The target was the DNA mismatch repair protein MutT from Candidatus Woesearchaeota.

Target sequence: MKYDNPIPTVDLVIEYEDGIVIIERAGTPKGYALPGGHVDYGESTETAAIREAKEETNLDVSNLKLIGVFSDPLRDSRGHRMSIAYSAKGMGELKRGSDAKTVQVYSLDQIPKLAFDHDDILMRYKQNENH

Starting nanobody, numbered sequentially along the chain: QVQLVESGGGLVQAGDSLRLSCAASGLTSNTYAMGWFRQAPGREREFVASIDVNDGSSYGTDSVKGRFAISRDNAKNTMYLQMNSLKPEDTAVYYCAAYESTAYQPSKTYWGQGTQVTVSS

The predicted pose of the binder on its target:
Amino acid sequence: MKYDNPIPTVDLVIEYEDGIVIIERAGTPKGYALPGGHVDYGESTETAAIREAKEETNLDVSNLKLIGVFSDPLRDSRGHRMSIAYSAKGMGELKRGSDAKTVQVYSLDQIPKLAFDHDDILMRYKQNENH
Amino acid sequence: QVQLVESGGGLVQAGDSLRLSCAASGLTSNTYAMGWFRQAPGREREFVASIDVNDGSSYGTDSVKGRFAISRDNAKNTMYLQMNSLKPEDTAVYYCAAYESTAYQPSKTYWGQGTQVTVSS
């Protein structure tokens, strides 16, 4: 392979029932995280965001807004992954995906420390909310 | 304050081995990962390898996979890069980095000053 490229991923700040959807990870690293995952070949980042939201939370999401691109090579110790992060509005019945221990809704000021650089994503989301 | 000091660089011939060290001070419980980067003249700094500070799991970029190994001595706060089967294209300044992540301030990467590795053919 001539090129070592980072793996593109998406992560979502899903607004649902006056809070934010947070998952508890079953795998490594353990802890809490935003819903998200890999962008599949042939898929836009928006399509990946919608698909990952459905897979991990059972929610249909709309009103995707770009929060930013989070691309520090050390952000994910499992390998070089970049995240295209969105906020979105979730509708439907919240259910955990098969790969998560739990899924819960937290008020914005009660969200636990998140894995990866997901606290950076949340901080930028909060800044965008404030204008 | 996180401070990182690299050592172990030098001039070697193709096929030789070197072991780089990164002595770290001021690491906190907020340090999530450490890693090695390299920069060849006229090129951008590129990722080489990383290690999780808590569980020791590691990842290396494809171009060094099987030749370089990253490791860490938690008791000494020292990270290593074992470089085997060195090639002229591995010639670069090698930088140690530490990644700090918290819930209340933006993540930050701390950098060492770098150590030169030169591999002659």

All structures and binding outcomes described here were computed, not measured.

## Mutant 1: Y32W, G35Y

Making Y32W and G35Y in CDR1 was predicted to be neutral. Trp32 kept the tyrosine's contact with target Phe116 and added Ala115, while Tyr35 hydrogen-bonded to the backbone of target Leu74, which glycine had only grazed. However, the nanobody shifted and its Phe37 and Phe47 left target Pro73, perhaps cancelling the gains. The starting design remained the parent.

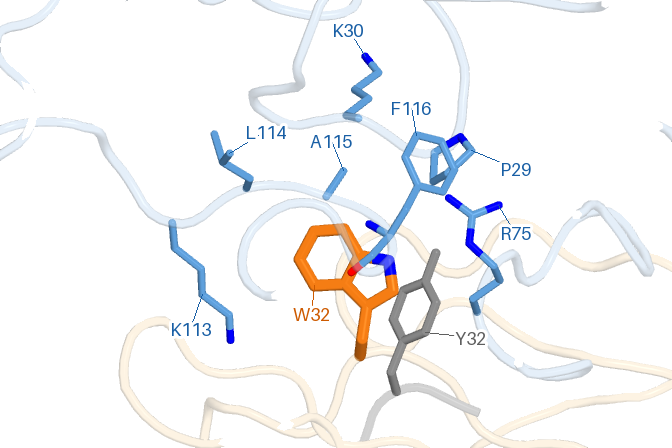
Y32W near target Ala115 and Phe116, with the old side chain gray, the new one orange and target residues blue. Each close-up shows one of several predicted models, with close polar atoms joined by dashes; the description keeps to bonds found in a majority of the models.

## Mutant 2: Y32H, Y99R, S107T

With Y32H, Y99R and S107T, the nanobody was expected to be a weaker binder. In the parent, Tyr32 lay against target Phe116, Tyr99 against Asp72, Leu74 and Arg75, and Ser107 hydrogen-bonded to Asp120. The mutant could not be placed reliably, so no single change could be blamed.

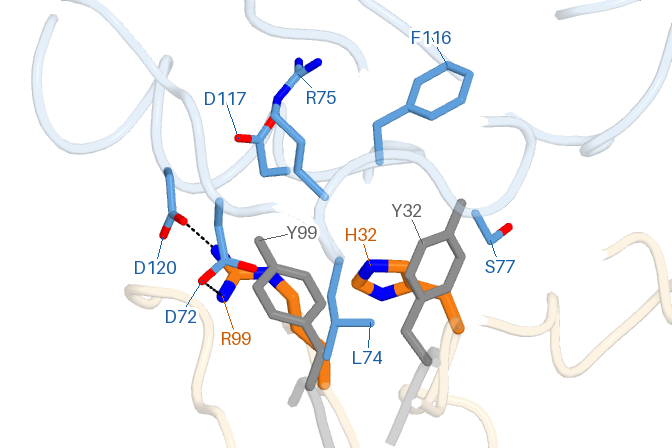
Y99R and Y32H with target Asp72, Arg75, Phe116 and Asp120.

## Mutant 3: S50N, A103R

The modelled interaction got stronger with S50N and A103R, and this mutant became the parent. Both original residues had scarcely reached the target. Asn50 in CDR2 now hydrogen-bonded to the backbone of target Asp76 and rested on Ser77. Arg103 in CDR3 bonded to the backbone of target Ile111 and lay against Lys113 and Asp119. Longer polar side chains plausibly bridged gaps to exposed loop backbone, although neither change was tested alone.

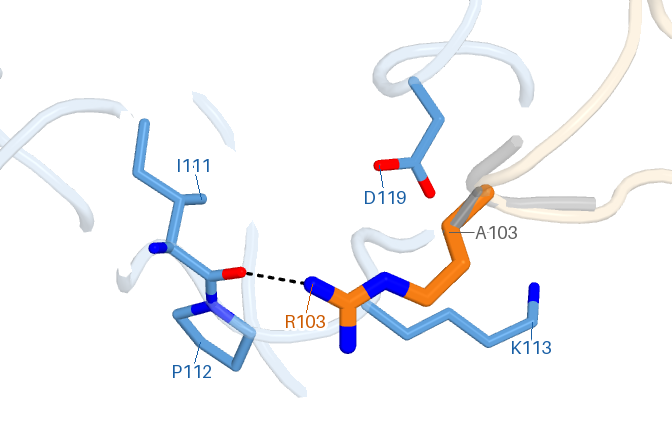
A103R with target Ile111, Lys113 and Asp119.

## Mutant 4: T102S, R103W, Y104G

Together, T102S, R103W and Y104G were predicted to be strongly deleterious. No dependable structure emerged. Binder Thr102 and Tyr104 had made only glancing contacts, so possible causes included losing Arg103's bond to target Ile111 and loosening CDR3 with a glycine.

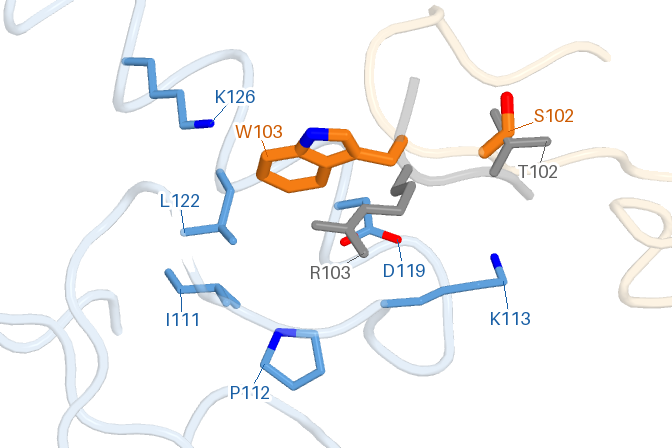
R103W and T102S near target Ile111, Lys113 and Asp119.

## Mutant 5: M34W, A98V, R103M

The changes M34W, A98V and R103M were expected to reduce affinity greatly. The binding geometry was uncertain, but methionine could not have reproduced Arg103's side-chain bond to target Ile111. Nanobody positions 34 and 98 usually face inward, so extra bulk there may also have strained the fold.

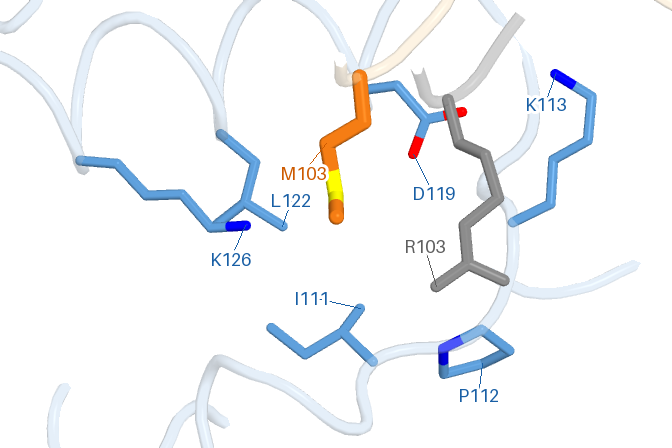
R103M near target Ile111, Lys113 and Asp119.

## Mutant 6: T31I, A33V

T31I with A33V was predicted to be beneficial, and both entered the parent. Binder position 31 had no lasting target contact before or after. Ala33 had touched target Ser77, whereas Val33 also reached Leu74, as binder Phe47 now did. Snugger hydrophobic packing around that leucine was the likeliest explanation, though an indirect contribution from Ile31 remained possible.

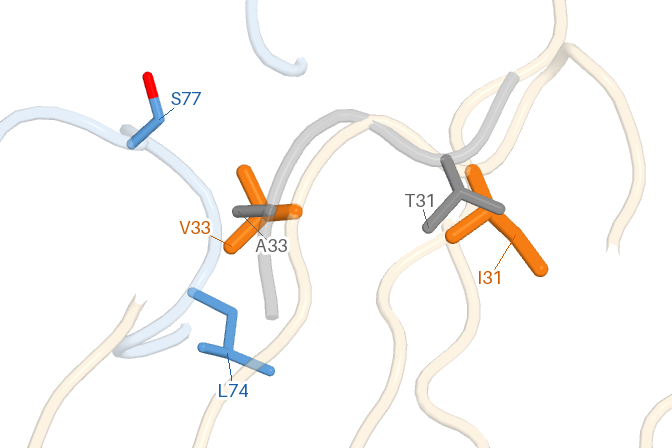
A33V and T31I with target Leu74 and Ser77.

## Mutant 7: Y99G, S107A

After Y99G and S107A, the modelled interaction got weaker. Gly99 gave up the tyrosine's packing against target Asp72 and Arg75 and only brushed Leu74. Ala107 kept a backbone hydrogen bond to target Asp120 but lacked the hydroxyl for serine's side-chain bond. Binder Val33 and Asp52 also lost hold of target Ser77, and any of these losses could have contributed.

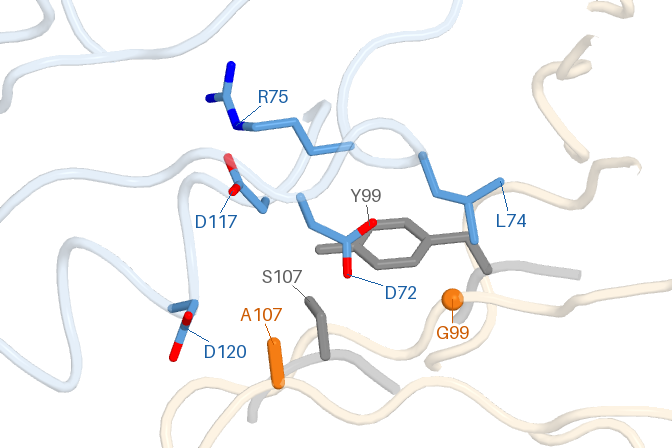
Y99G and S107A with target Asp72, Leu74, Arg75 and Asp120.

## Mutant 8: Y32F, Y59R

Predicted affinity stayed about level with Y32F and Y59R, so the parent was retained. Phe32 preserved packing against target Arg75 and Phe116 but lost the hydroxyl's bonds to the target backbone. Arg59 traded packing against target Arg78 for bonds to the backbones of Pro73 and Ser77. These gains and losses may have balanced.

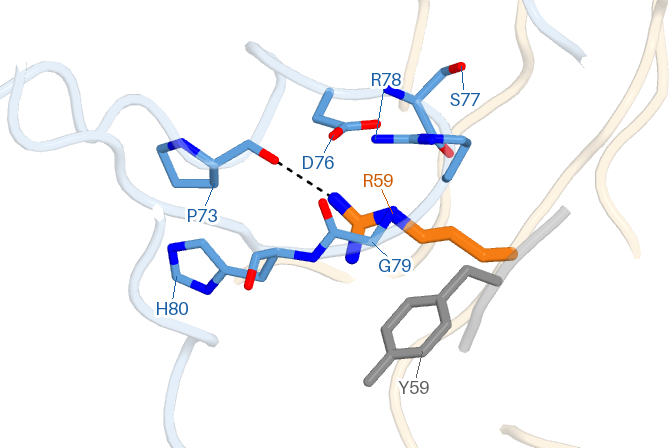
Y59R with target Pro73, Ser77, Arg78 and Gly79.

## Mutant 9: Y59D, P106H

The pair Y59D and P106H was predicted to be neutral and was not kept. Asp59 still touched target Gly79, though no longer Arg78, and His106, like the proline, merely skimmed the target around Asp120 and Met123. Binder position 59 thus appeared to tolerate either charge.

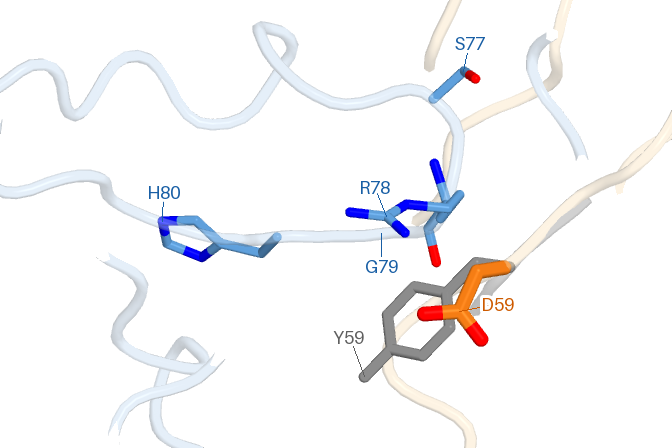
Y59D beside target Arg78 and Gly79.

## Mutant 10: N30S, D52Y, Q105V

A much weaker binder was expected from N30S, D52Y and Q105V. Binder positions 30 and 105 stayed peripheral. Tyr52 reached target Pro29 but forfeited the aspartate's hydrogen bond to Ser77, and binder Ser101 lost its bonds to target Lys113 and Phe116. The bulky ring may have disturbed the fit well beyond its own site.

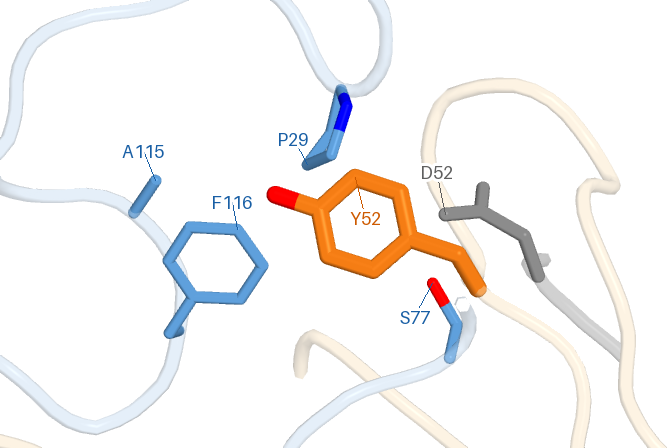
D52Y with target Pro29, Ser77 and Phe116.

## Mutant 11: S101D, S107Y

Combining S101D and S107Y was predicted to be highly deleterious. In the parent, Ser101 hydrogen-bonded to target Lys113 and Phe116, and Ser107 to Asp120. Without a trustworthy mutant structure, the cause was conjectural: aspartate may have been repelled by nearby target carboxylates, and tyrosine may have been too large.

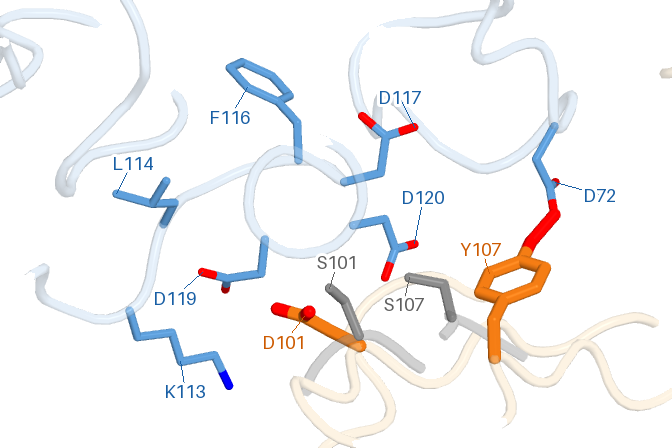
S107Y and S101D with target Lys113, Phe116, Asp117 and Asp120.

## Mutant 12: N50Y, Y59N, S107G

The modelled interaction became far weaker with N50Y, Y59N and S107G. Tyr50 spread across the target loop from Pro73 to Gly79, and Asn59 bonded to the backbone of target Arg78. However, Asn50's bond to target Asp76 disappeared, as did the Ser107 hydroxyl's bond to Asp120. Binder Phe47 also left target Pro73 and Leu74, and Ser101 lost its bond to Phe116. The new contacts apparently could not replace those displaced.

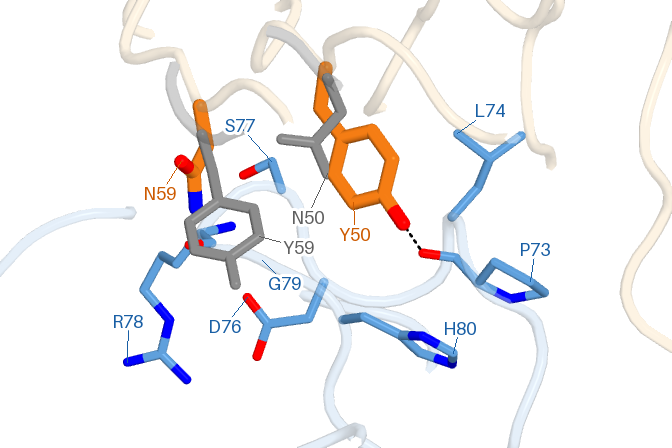
N50Y and Y59N with target Pro73, Asp76, Ser77 and Arg78.

## Mutant 13: S57A, Y99R, Q105T

S57A, Y99R and Q105T were expected to enhance affinity, and all passed into the parent. Ala57 and Thr105 made only faint contacts. Arg99 retained the tyrosine's packing against target Asp72 and Leu74 and added salt bridges to Asp72 and Asp120. Matching this acidic pair probably helped, although the change was not isolated. Y99R had also appeared in mutant 2, whose poorer prediction may therefore have reflected its companion changes or its earlier parent.

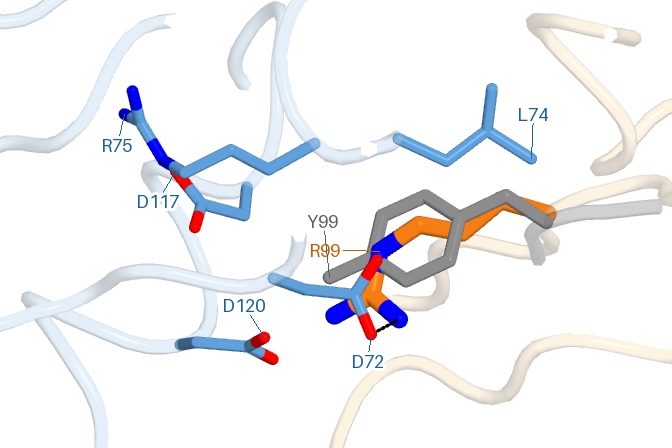
Y99R with target Asp72, Leu74 and Asp120.

## Mutant 14: G35S, D55G

Carrying G35S and D55G, the nanobody was expected to be a far weaker binder. Ser35 pressed against target Leu74, while Gly55 lost the aspartate's contact with Thr28. Binder Phe47 came away from target Gly79 and His80, and Asn50 lost its bond to Asp76. Crowding at position 35 or a more flexible CDR2 could have been responsible.

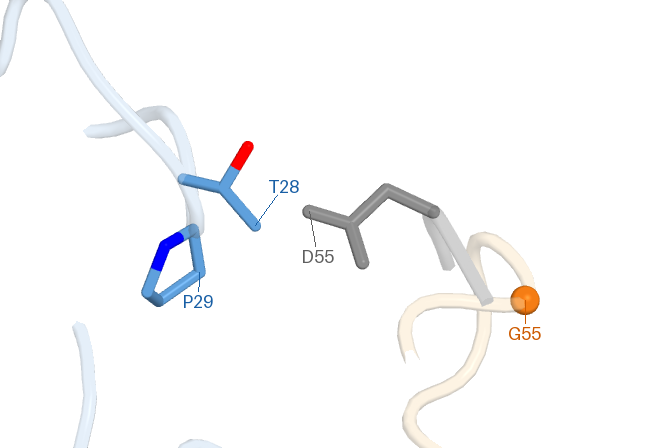
D55G beside target Thr28 and Pro29.

## Mutant 15: G35N, S107G

G35N plus S107G was expected to reduce affinity sharply. Asn35 gained packing against target Leu74, but binder Val33 lost it, and Gly107 no longer hydrogen-bonded to target Asp120. Since mutant 1 had accommodated a tyrosine at position 35, bulk alone seemed an incomplete explanation, and losing Ser107 probably contributed.

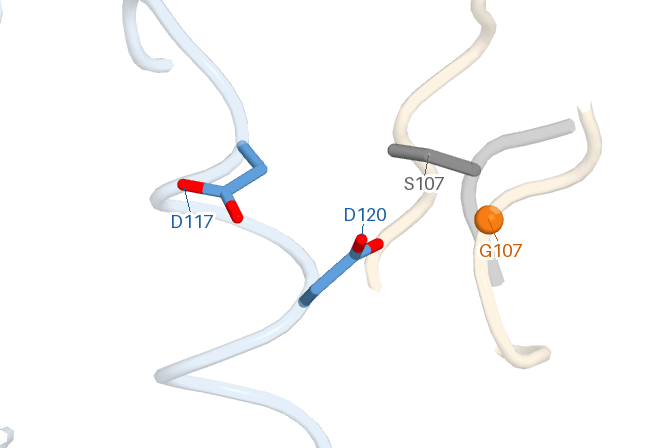
S107G with target Asp117 and Asp120.

## The resulting design

Mutant 13 was the best overall and was predicted to be a far stronger binder than the starting nanobody, with a confidently modelled interface. It carried T31I, A33V, S50N, S57A, Y99R, A103R and Q105T.

Final sequence: QVQLVESGGGLVQAGDSLRLSCAASGLTSNIYVMGWFRQAPGREREFVANIDVNDGASYGTDSVKGRFAISRDNAKNTMYLQMNSLKPEDTAVYYCAARESTRYTPSKTYWGQGTQVTVSS

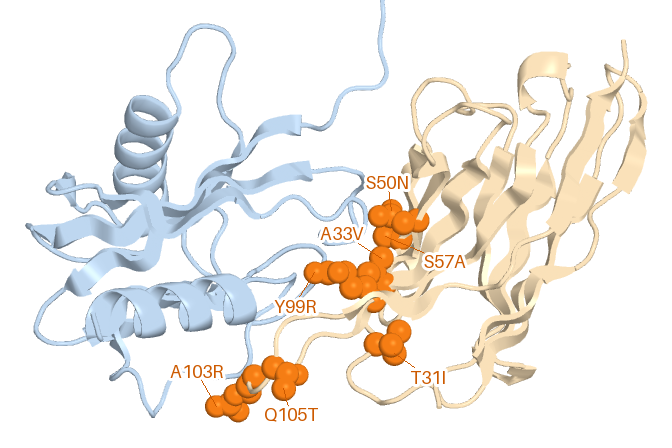
The final complex, with the target pale blue, the binder pale orange and side chains that differ from the start as orange spheres.

Along the target loop from Asp72 to His80, the predictions favored a mix of hydrophobic packing and compact polar groups. Binder Val33 and Phe37 covered target Leu74, Phe47 met Gly79 and His80, Asn50 bonded to the loop's backbone, and Asp52 bonded to Ser77. An aromatic ring at binder position 32 rested on target Phe116, while position 59 accepted varied chemistry.

In CDR3, the favored residues were arginine at 99, facing target Asp72 and Asp120, arginine at 103, reaching the Ile111 backbone, and small hydrogen-bonding serines at 101 and 107. Every mutant that replaced Arg103 or Ser107 had lower predicted affinity, though always alongside other changes. With the same caveat, the predictions argued against large rings at binder positions 50 and 52, an acid at 101, and glycine at 55 or 99. They favored adding contacts while preserving the hydrogen bonds to target Ser77, Phe116 and Asp120.